# Interface mutations in an antibody Fv against a Pseudomonas DUF6176 protein

An arginine, flanked in its helix by a lysine and an aspartate, distinguished the site studied on the target, a DUF6176 family protein from Pseudomonas. All structures and binding outcomes described here were computed, not measured.

Target sequence: MDVKARLIRLKPDTGALVADWQERILQLKEQAIESIRNEGIEVESWFQVQIAGEHYLLAYIRCQDIERAQAIGAQSSLEVDAVHRQFKRDTWDSEGMIDCELLVDLQA

Starting Fv sequence: VH: EVQLVQSGAEVKKPGASVKVSCKASGYTFTSYSIHWVRQAPGQGLEWIGYIFLYSGHTTYRRKFQGRVTMTADTSTSTVYMELSSLRSEDTAVYYCARILSSGSYSDGSSYWGQGTLVTVSS VL: DVQVTQSPSSLSASVGDRVTITCRSSQSTNDWLIINNLSWYLHKPGKAPQLLIYENSKRASGVPDRFSGSGSGTDFTLTISSLQPEDFATYYCQQEYRDTYTFGQGTKVEIK

Co-folded model of the target and the binder:
Amino acid sequence: MDVKARLIRLKPDTGALVADWQERILQLKEQAIESIRNEGIEVESWFQVQIAGEHYLLAYIRCQDIERAQAIGAQSSLEVDAVHRQFKRDTWDSEGMIDCELLVDLQA
Amino acid sequence: EVQLVQSGAEVKKPGASVKVSCKASGYTFTSYSIHWVRQAPGQGLEWIGYIFLYSGHTTYRRKFQGRVTMTADTSTSTVYMELSSLRSEDTAVYYCARILSSGSYSDGSSYWGQGTLVTVSS
Amino acid sequence: DVQVTQSPSSLSASVGDRVTITCRSSQSTNDWLIINNLSWYLHKPGKAPQLLIYENSKRASGVPDRFSGSGSGTDFTLTISSLQPEDFATYYCQQEYRDTYTFGQGTKVEIK
């Protein structure tokens, strides 16, 4: 079981692109669920947060094997995966990633 | 039809600057990035950097940081790359390109300008 | 910066030969959030580069199926299953890693 979280700083002036991505992912929700099911991902959640005047995404993932999930995702030709890749390219600051240390993992 | 049309060849002396233009047509200009790539005589392709036209964000290869500036004029759909403090090793053909890493692609296409020869000689 | 090394630097081959070119990166990760993709380009003198493979193994639009890409992490391969006369050119890999792009030094494929 892999449980990971990371803060990702957004490039300046990209808030409209985040909103567009959110809308697009929700329009493609059935594909998104198919994609994460194919990858063995149990939970994938995205949060937006502002810290000291900077905008971040918080990514959270729970999956059996994150390396396997990535390998499967790399083969995907689903439109939702192309939308997500574009979102990464357009909005993520590659120098602004902050790892989160897992302290407690509780599952009902 | 996506087209990238570049300005003409330039001859410059060492220490000068050059500004190459790249006019885009046939797509929504502000939705994509434009990359600059060069090839010196007898050498391979070298990535210089990109500008994301939506936000104006730029990223440059470290070796060019401080010497290169990329700008755009959205009213004319034109990207500019300015390289300063020219040296003889900057002699190259300079390309602008809209490549896969410059926005969402579902069709696997890339588009390149025709190239601009910049010659730096005494 | 990322360094990307192609092998071989040049090769001679005949029409119909199977050709394999490899590309190795100094930086890679299977990190779930870090962009790490490889593309292959074909380049002939006097022409713009032509995209062959993107996202490691996906064929670009209009590219014949004799071209295939494979690999992940730091090691990537372009295979041309049966070399054609129009395939004599210089081939470049290009790695997208995080927010930067790096070309390999190129592999010149010449007629034997």

Antibody residues are labelled HC (heavy chain) or LC (light chain), and unlabelled residues belong to the target. Numbering runs sequentially along each chain and follows no antibody scheme. Each variant was compared with the incumbent, the best design up to that point.

## Glycine in place of LC Leu33, glutamine in place of LC Glu96

These mutations removed a hydrophobic side chain from CDR-L1 and a charge from CDR-L3. The starting design could not be placed reliably on the target, so the original contacts were unknown. The variant scored below it. Its placement was also uncertain, and neither mutation could be blamed individually.

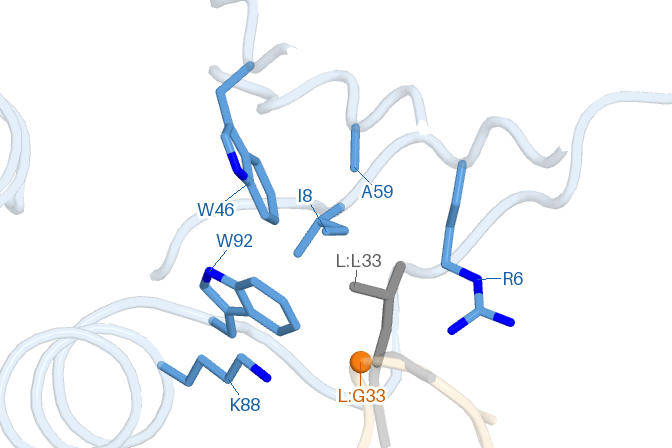
Glycine (orange) in place of LC Leu33 (gray), with target residues in blue, including Arg6, Ile8, Ala59 and Trp92. In every panel, a dashed line is a polar contact in that particular model; a bond that most other predictions lack is treated as absent in the text.

## Glycine in place of LC Asp31

This CDR-L1 aspartate likewise had no assignable partners. Predicted affinity decreased when glycine replaced it. Lost charge or a looser loop might have been responsible, but no dependable pose emerged to explain the result.

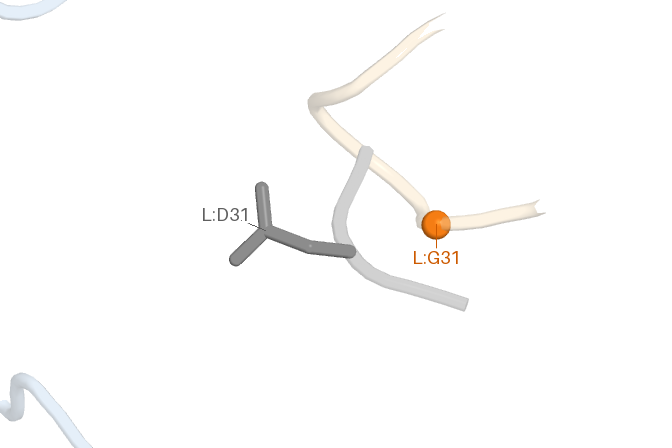
Glycine in place of LC Asp31, with the old binder overlaid on the new pose and no target residue close enough to draw.

## Phenylalanine in place of HC His57

In CDR-H2, a polar ring with undetermined contacts became a hydrophobic one. The variant was expected to be a stronger binder and became the incumbent. The complex now had a credible pose, with HC Phe57 against Lys11, whose aliphatic stem plausibly suited a nonpolar ring.

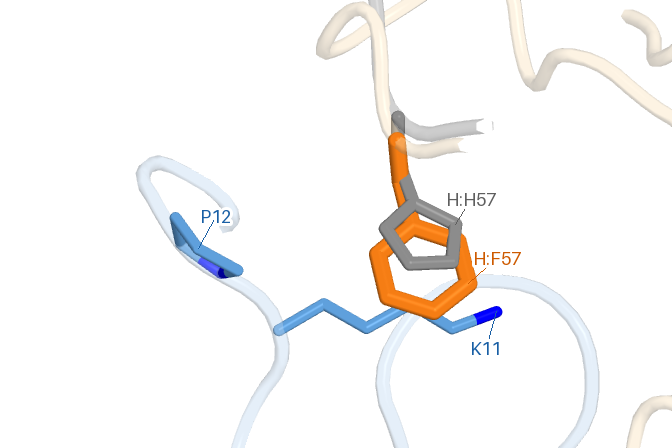
Phenylalanine in place of HC His57, with target Lys11 and Pro12.

## Aspartate in place of HC Phe52

HC Phe52, also in CDR-H2, rested against Leu17 and Asp90. With aspartate there, predicted affinity decreased sharply. The pose became uncertain again, probably because a carboxylate covered the leucine poorly and repelled Asp90.

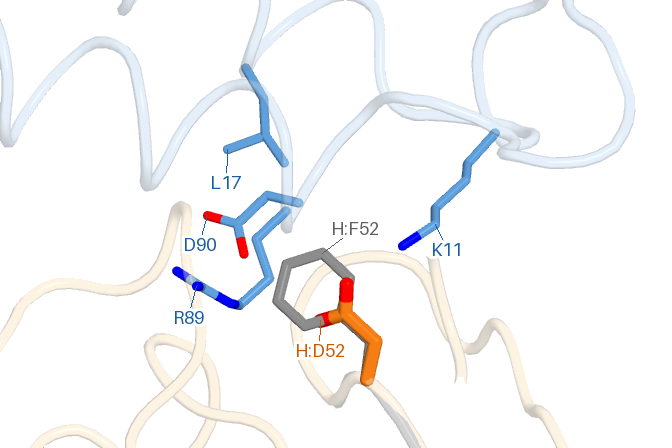
Aspartate in place of HC Phe52, overlaid on the earlier pose, with target Lys11, Leu17, Arg89 and Asp90.

## Glutamate in place of LC Asn37

LC Asn37 in CDR-L1 only grazed Arg89, the arginine between Lys88 and Asp90. The glutamate variant scored above the incumbent and replaced it. LC Glu37 formed salt bridges with Arg85 and Arg89, a helical turn apart, suggesting that its reach and charge suited this basic patch. Elsewhere, HC Phe57 gained packing against Asp93, and backbone hydrogen bonds formed from LC Leu33 to Lys88 and from LC Arg98 to Ser94, while that from LC Trp32 to Gln70 disappeared.

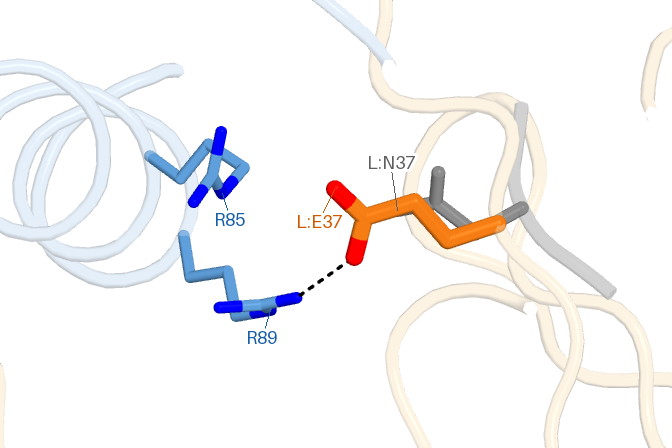
Glutamate in place of LC Asn37, with target Arg85 and Arg89.

## Isoleucine in place of HC Tyr54, lysine in place of HC Ser106

HC Tyr54 in CDR-H2 lay against Thr14 and Leu17, whereas HC Ser106 in CDR-H3 merely brushed Ala82. The double mutant was expected to be a much weaker binder. The isoleucine kept Leu17 but lost Thr14, and the lysine scarcely reached Glu79. Reduced packing was a plausible cause, although the mutations were not tested separately.

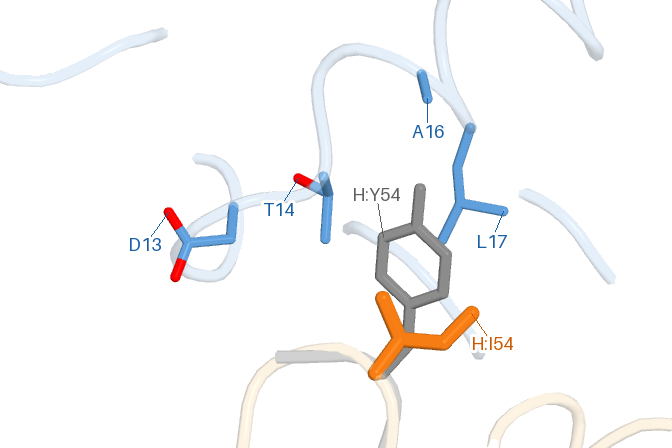
Isoleucine in place of HC Tyr54, with target Asp13, Thr14, Ala16 and Leu17.

## Leucine in place of LC Ile35, glycine in place of LC Arg98

LC Ile35 in CDR-L1 sat against Lys88 and Arg89, and LC Arg98 in CDR-L3 hydrogen-bonded to Ser94 through its backbone. Predicted affinity increased greatly, and both mutations were carried forward. The leucine extended the packing to Arg85. The glycine hardly met Ser94, but the neighbouring LC Asp99 gained a backbone hydrogen bond to it. A closer fit to the helix, a freer loop or less positive charge near a basic surface could each have contributed.

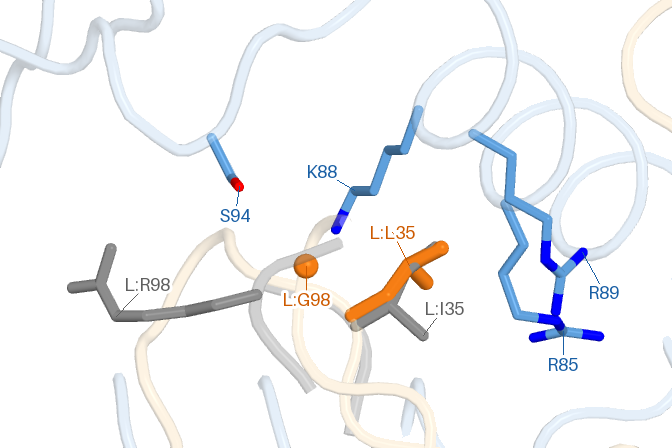
Leucine in place of LC Ile35 and glycine in place of LC Arg98, with target Arg85, Lys88, Arg89 and Ser94.

## Glutamine in place of LC Gly98

This mutation restored a long side chain where glycine had only skimmed Ser94. The variant scored below the incumbent. Yet the glutamine hydrogen-bonded to the Lys88 backbone and packed against Trp92, Ser94 and Met97. Meanwhile LC Leu33 left Ile8 and Ala59 for Trp46, so the added bulk may have disturbed the seating of CDR-L1.

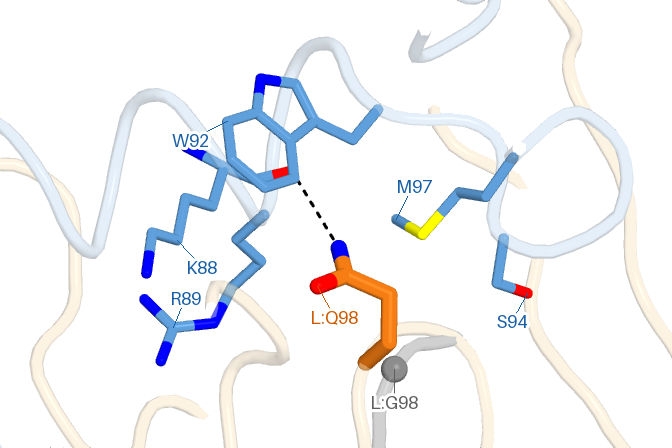
Glutamine in place of LC Gly98, with target Lys88, Arg89, Trp92, Ser94 and Met97.

## Tryptophan in place of LC Asn56

LC Asn56 in CDR-L2 made glancing contact with Ala74. Tryptophan left predicted affinity essentially unchanged and was not retained. The ring only brushed Ala74 and Gln75, apparently finding little to bury, and LC Glu37 lost its salt bridge to Arg89.

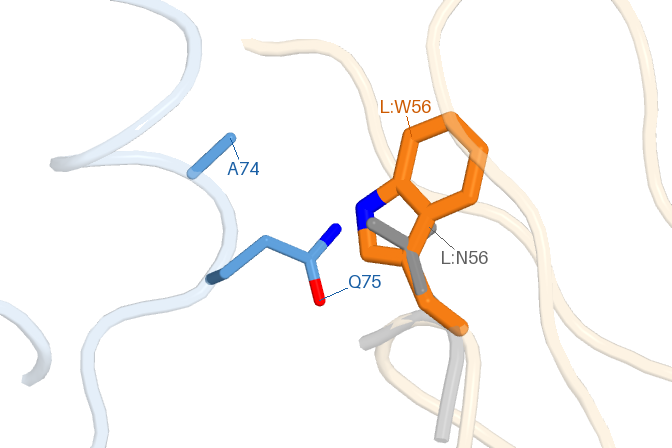
Tryptophan in place of LC Asn56, with target Ala74 and Gln75.

## Glutamine in place of LC Glu96

In the incumbent, LC Glu96 packed against Arg89 and formed a salt bridge with it. Its neutral counterpart scored about the same, and the incumbent stood. Glutamine kept only marginal contact, so the bridge seemed dispensable, perhaps because other LC carboxylates also engaged Arg89. This hinted that LC Gly33 had caused the earlier double mutant's decline, although the background differed.

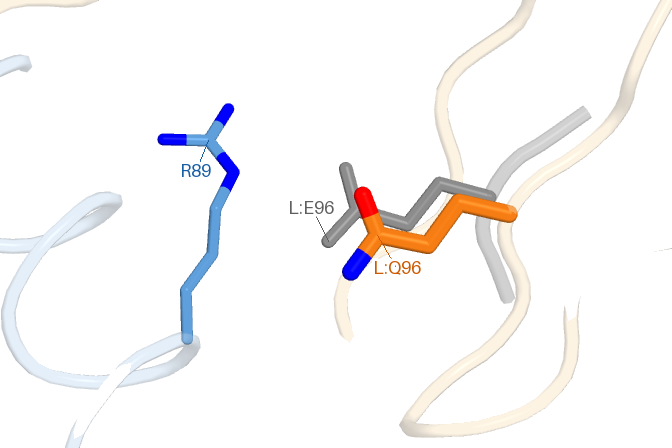
Glutamine in place of LC Glu96, with target Arg89.

## Alanine in place of HC Phe57

The HC Phe57 ring by now lay across Lys11, Pro12 and Asp93. Truncated to alanine, the variant scored far below the incumbent. Alanine held no stable contact, and the contacts of HC Tyr54 with Thr14 and of the LC Asp99 backbone with Ser94 also lapsed. New hydrogen bonds from HC Tyr50 and HC Thr59 evidently did not compensate. The ring probably anchored the antibody across these target loops.

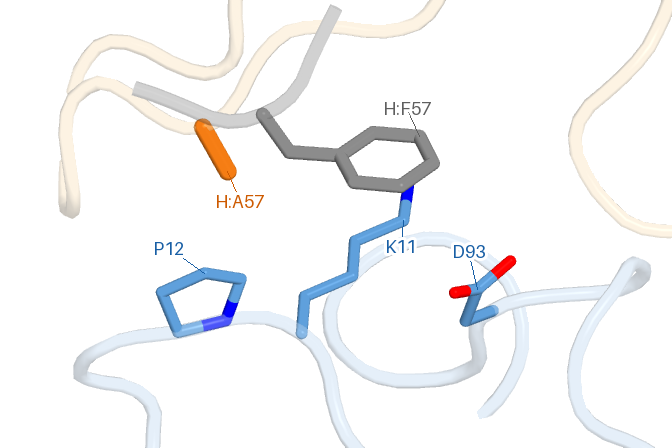
Alanine in place of HC Phe57, with target Lys11, Pro12 and Asp93.

## Aspartate in place of HC Ser102

HC Ser102 in CDR-H3 lightly touched Gln86 and Asp90. Predicted affinity held roughly steady with aspartate, and serine was kept. Although the HC Ser101 backbone gained a hydrogen bond to Arg89, the aspartate only grazed Gln86 and Arg89, presumably too loosely for its charge to help.

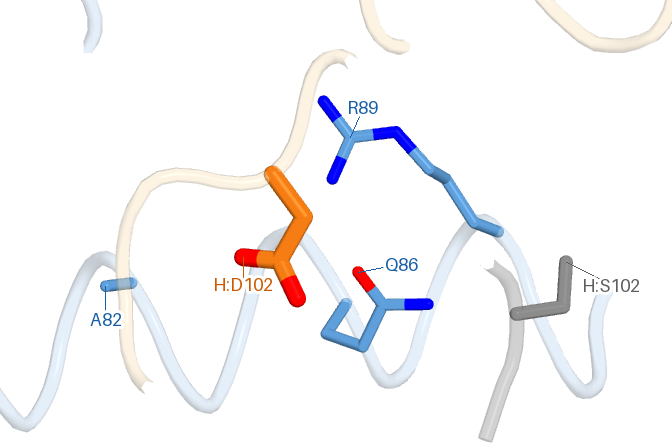
Aspartate in place of HC Ser102, with the old binder overlaid on the new pose beside target Ala82, Gln86 and Arg89.

## Alanine in place of HC Tyr105

HC Tyr105 in CDR-H3 leaned on Val83. The alanine variant was expected to bind about as well as the incumbent and was not adopted. It made no persistent contact at this position, implying that the packing against Val83 had contributed little.

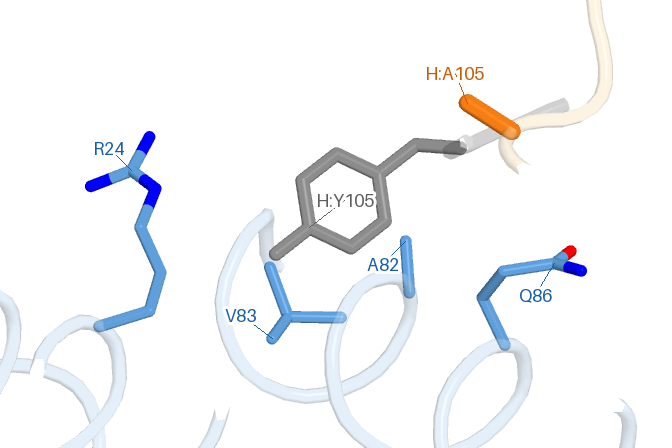
Alanine in place of HC Tyr105, with target Arg24, Ala82, Val83 and Gln86.

## Threonine in place of HC Ser101

The backbone of HC Ser101 in CDR-H3 hydrogen-bonded to Gln86. The threonine variant scored roughly level with the incumbent, which remained. The branched residue had no lasting target contact, and HC Tyr105 slipped off Val83, suggesting that neither interaction was essential.

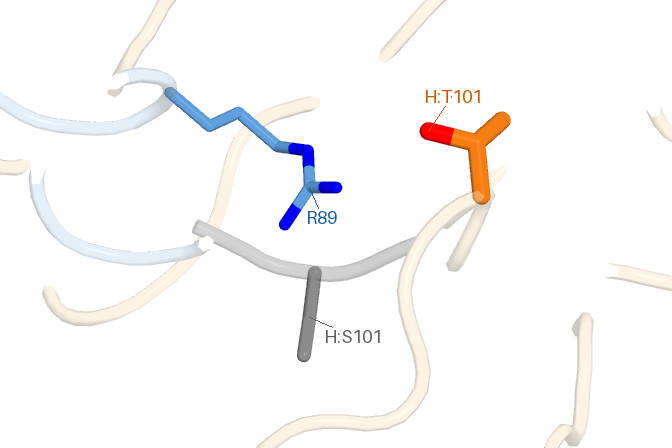
Threonine in place of HC Ser101, with the old binder overlaid on the new pose beside target Arg89.

## Glutamine in place of HC Ser104

HC Ser104 in CDR-H3 sat at the edge of contact with Gln86 and Asp90. Glutamine brought no appreciable change in predicted affinity and was set aside. It skimmed Asp20, Arg24, Ala82, Val83 and Gln86, while LC Glu96 lost its packing against Arg89. Extra reach apparently offered little without a firm partner.

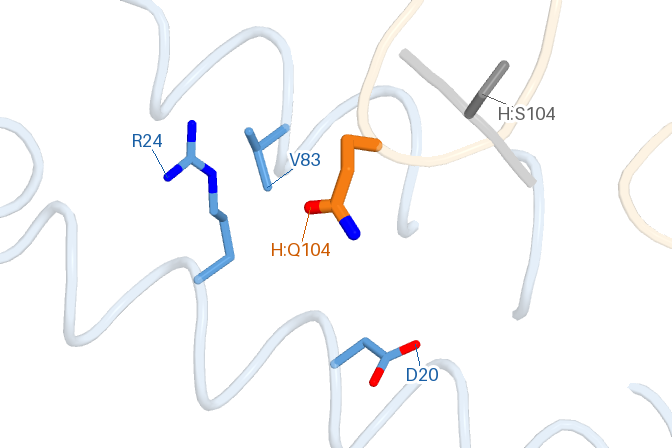
Glutamine in place of HC Ser104, with target Asp20, Arg24 and Val83.

## The final design and the preferences of the site

The best design carried phenylalanine in place of HC His57, leucine in place of LC Ile35, glutamate in place of LC Asn37 and glycine in place of LC Arg98. Its interface was modelled with confidence, and it was expected to be a much stronger binder than the start.

Final Fv sequence: VH: EVQLVQSGAEVKKPGASVKVSCKASGYTFTSYSIHWVRQAPGQGLEWIGYIFLYSGFTTYRRKFQGRVTMTADTSTSTVYMELSSLRSEDTAVYYCARILSSGSYSDGSSYWGQGTLVTVSS VL: DVQVTQSPSSLSASVGDRVTITCRSSQSTNDWLILNELSWYLHKPGKAPQLLIYENSKRASGVPDRFSGSGSGTDFTLTISSLQPEDFATYYCQQEYGDTYTFGQGTKVEIK

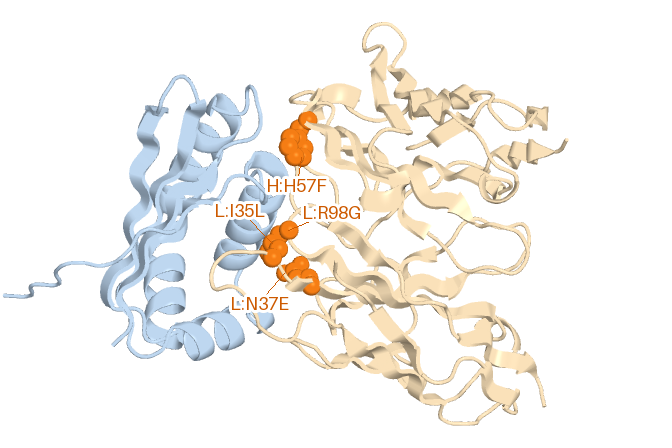
The final complex, with the target pale blue, the binder pale orange and side chains that differ from the start as orange spheres.

The predictions favored an aromatic CDR-H2, with HC Phe57 over Lys11, Pro12 and Asp93, HC Phe52 against Leu17 and Asp90 and, less certainly, HC Tyr54 against Thr14. Facing Arg85 and Arg89, they favored an acidic side chain at LC position 37, accompanied in the model by the untested LC Glu55. LC Leu35 on that helix and the minimal LC Gly98 were favored as a pair. In the final model, LC Asp31 paired with Arg6, while LC Trp32 and LC Leu33 laid hydrophobic side chains on the target's strands.

The predictions disfavored aspartate at HC position 52, alanine at HC position 57, a long side chain at LC position 98, and glycine at LC position 31 and possibly 33. They were largely indifferent to the single mutations tried in CDR-H3 and at LC positions 56 and 96.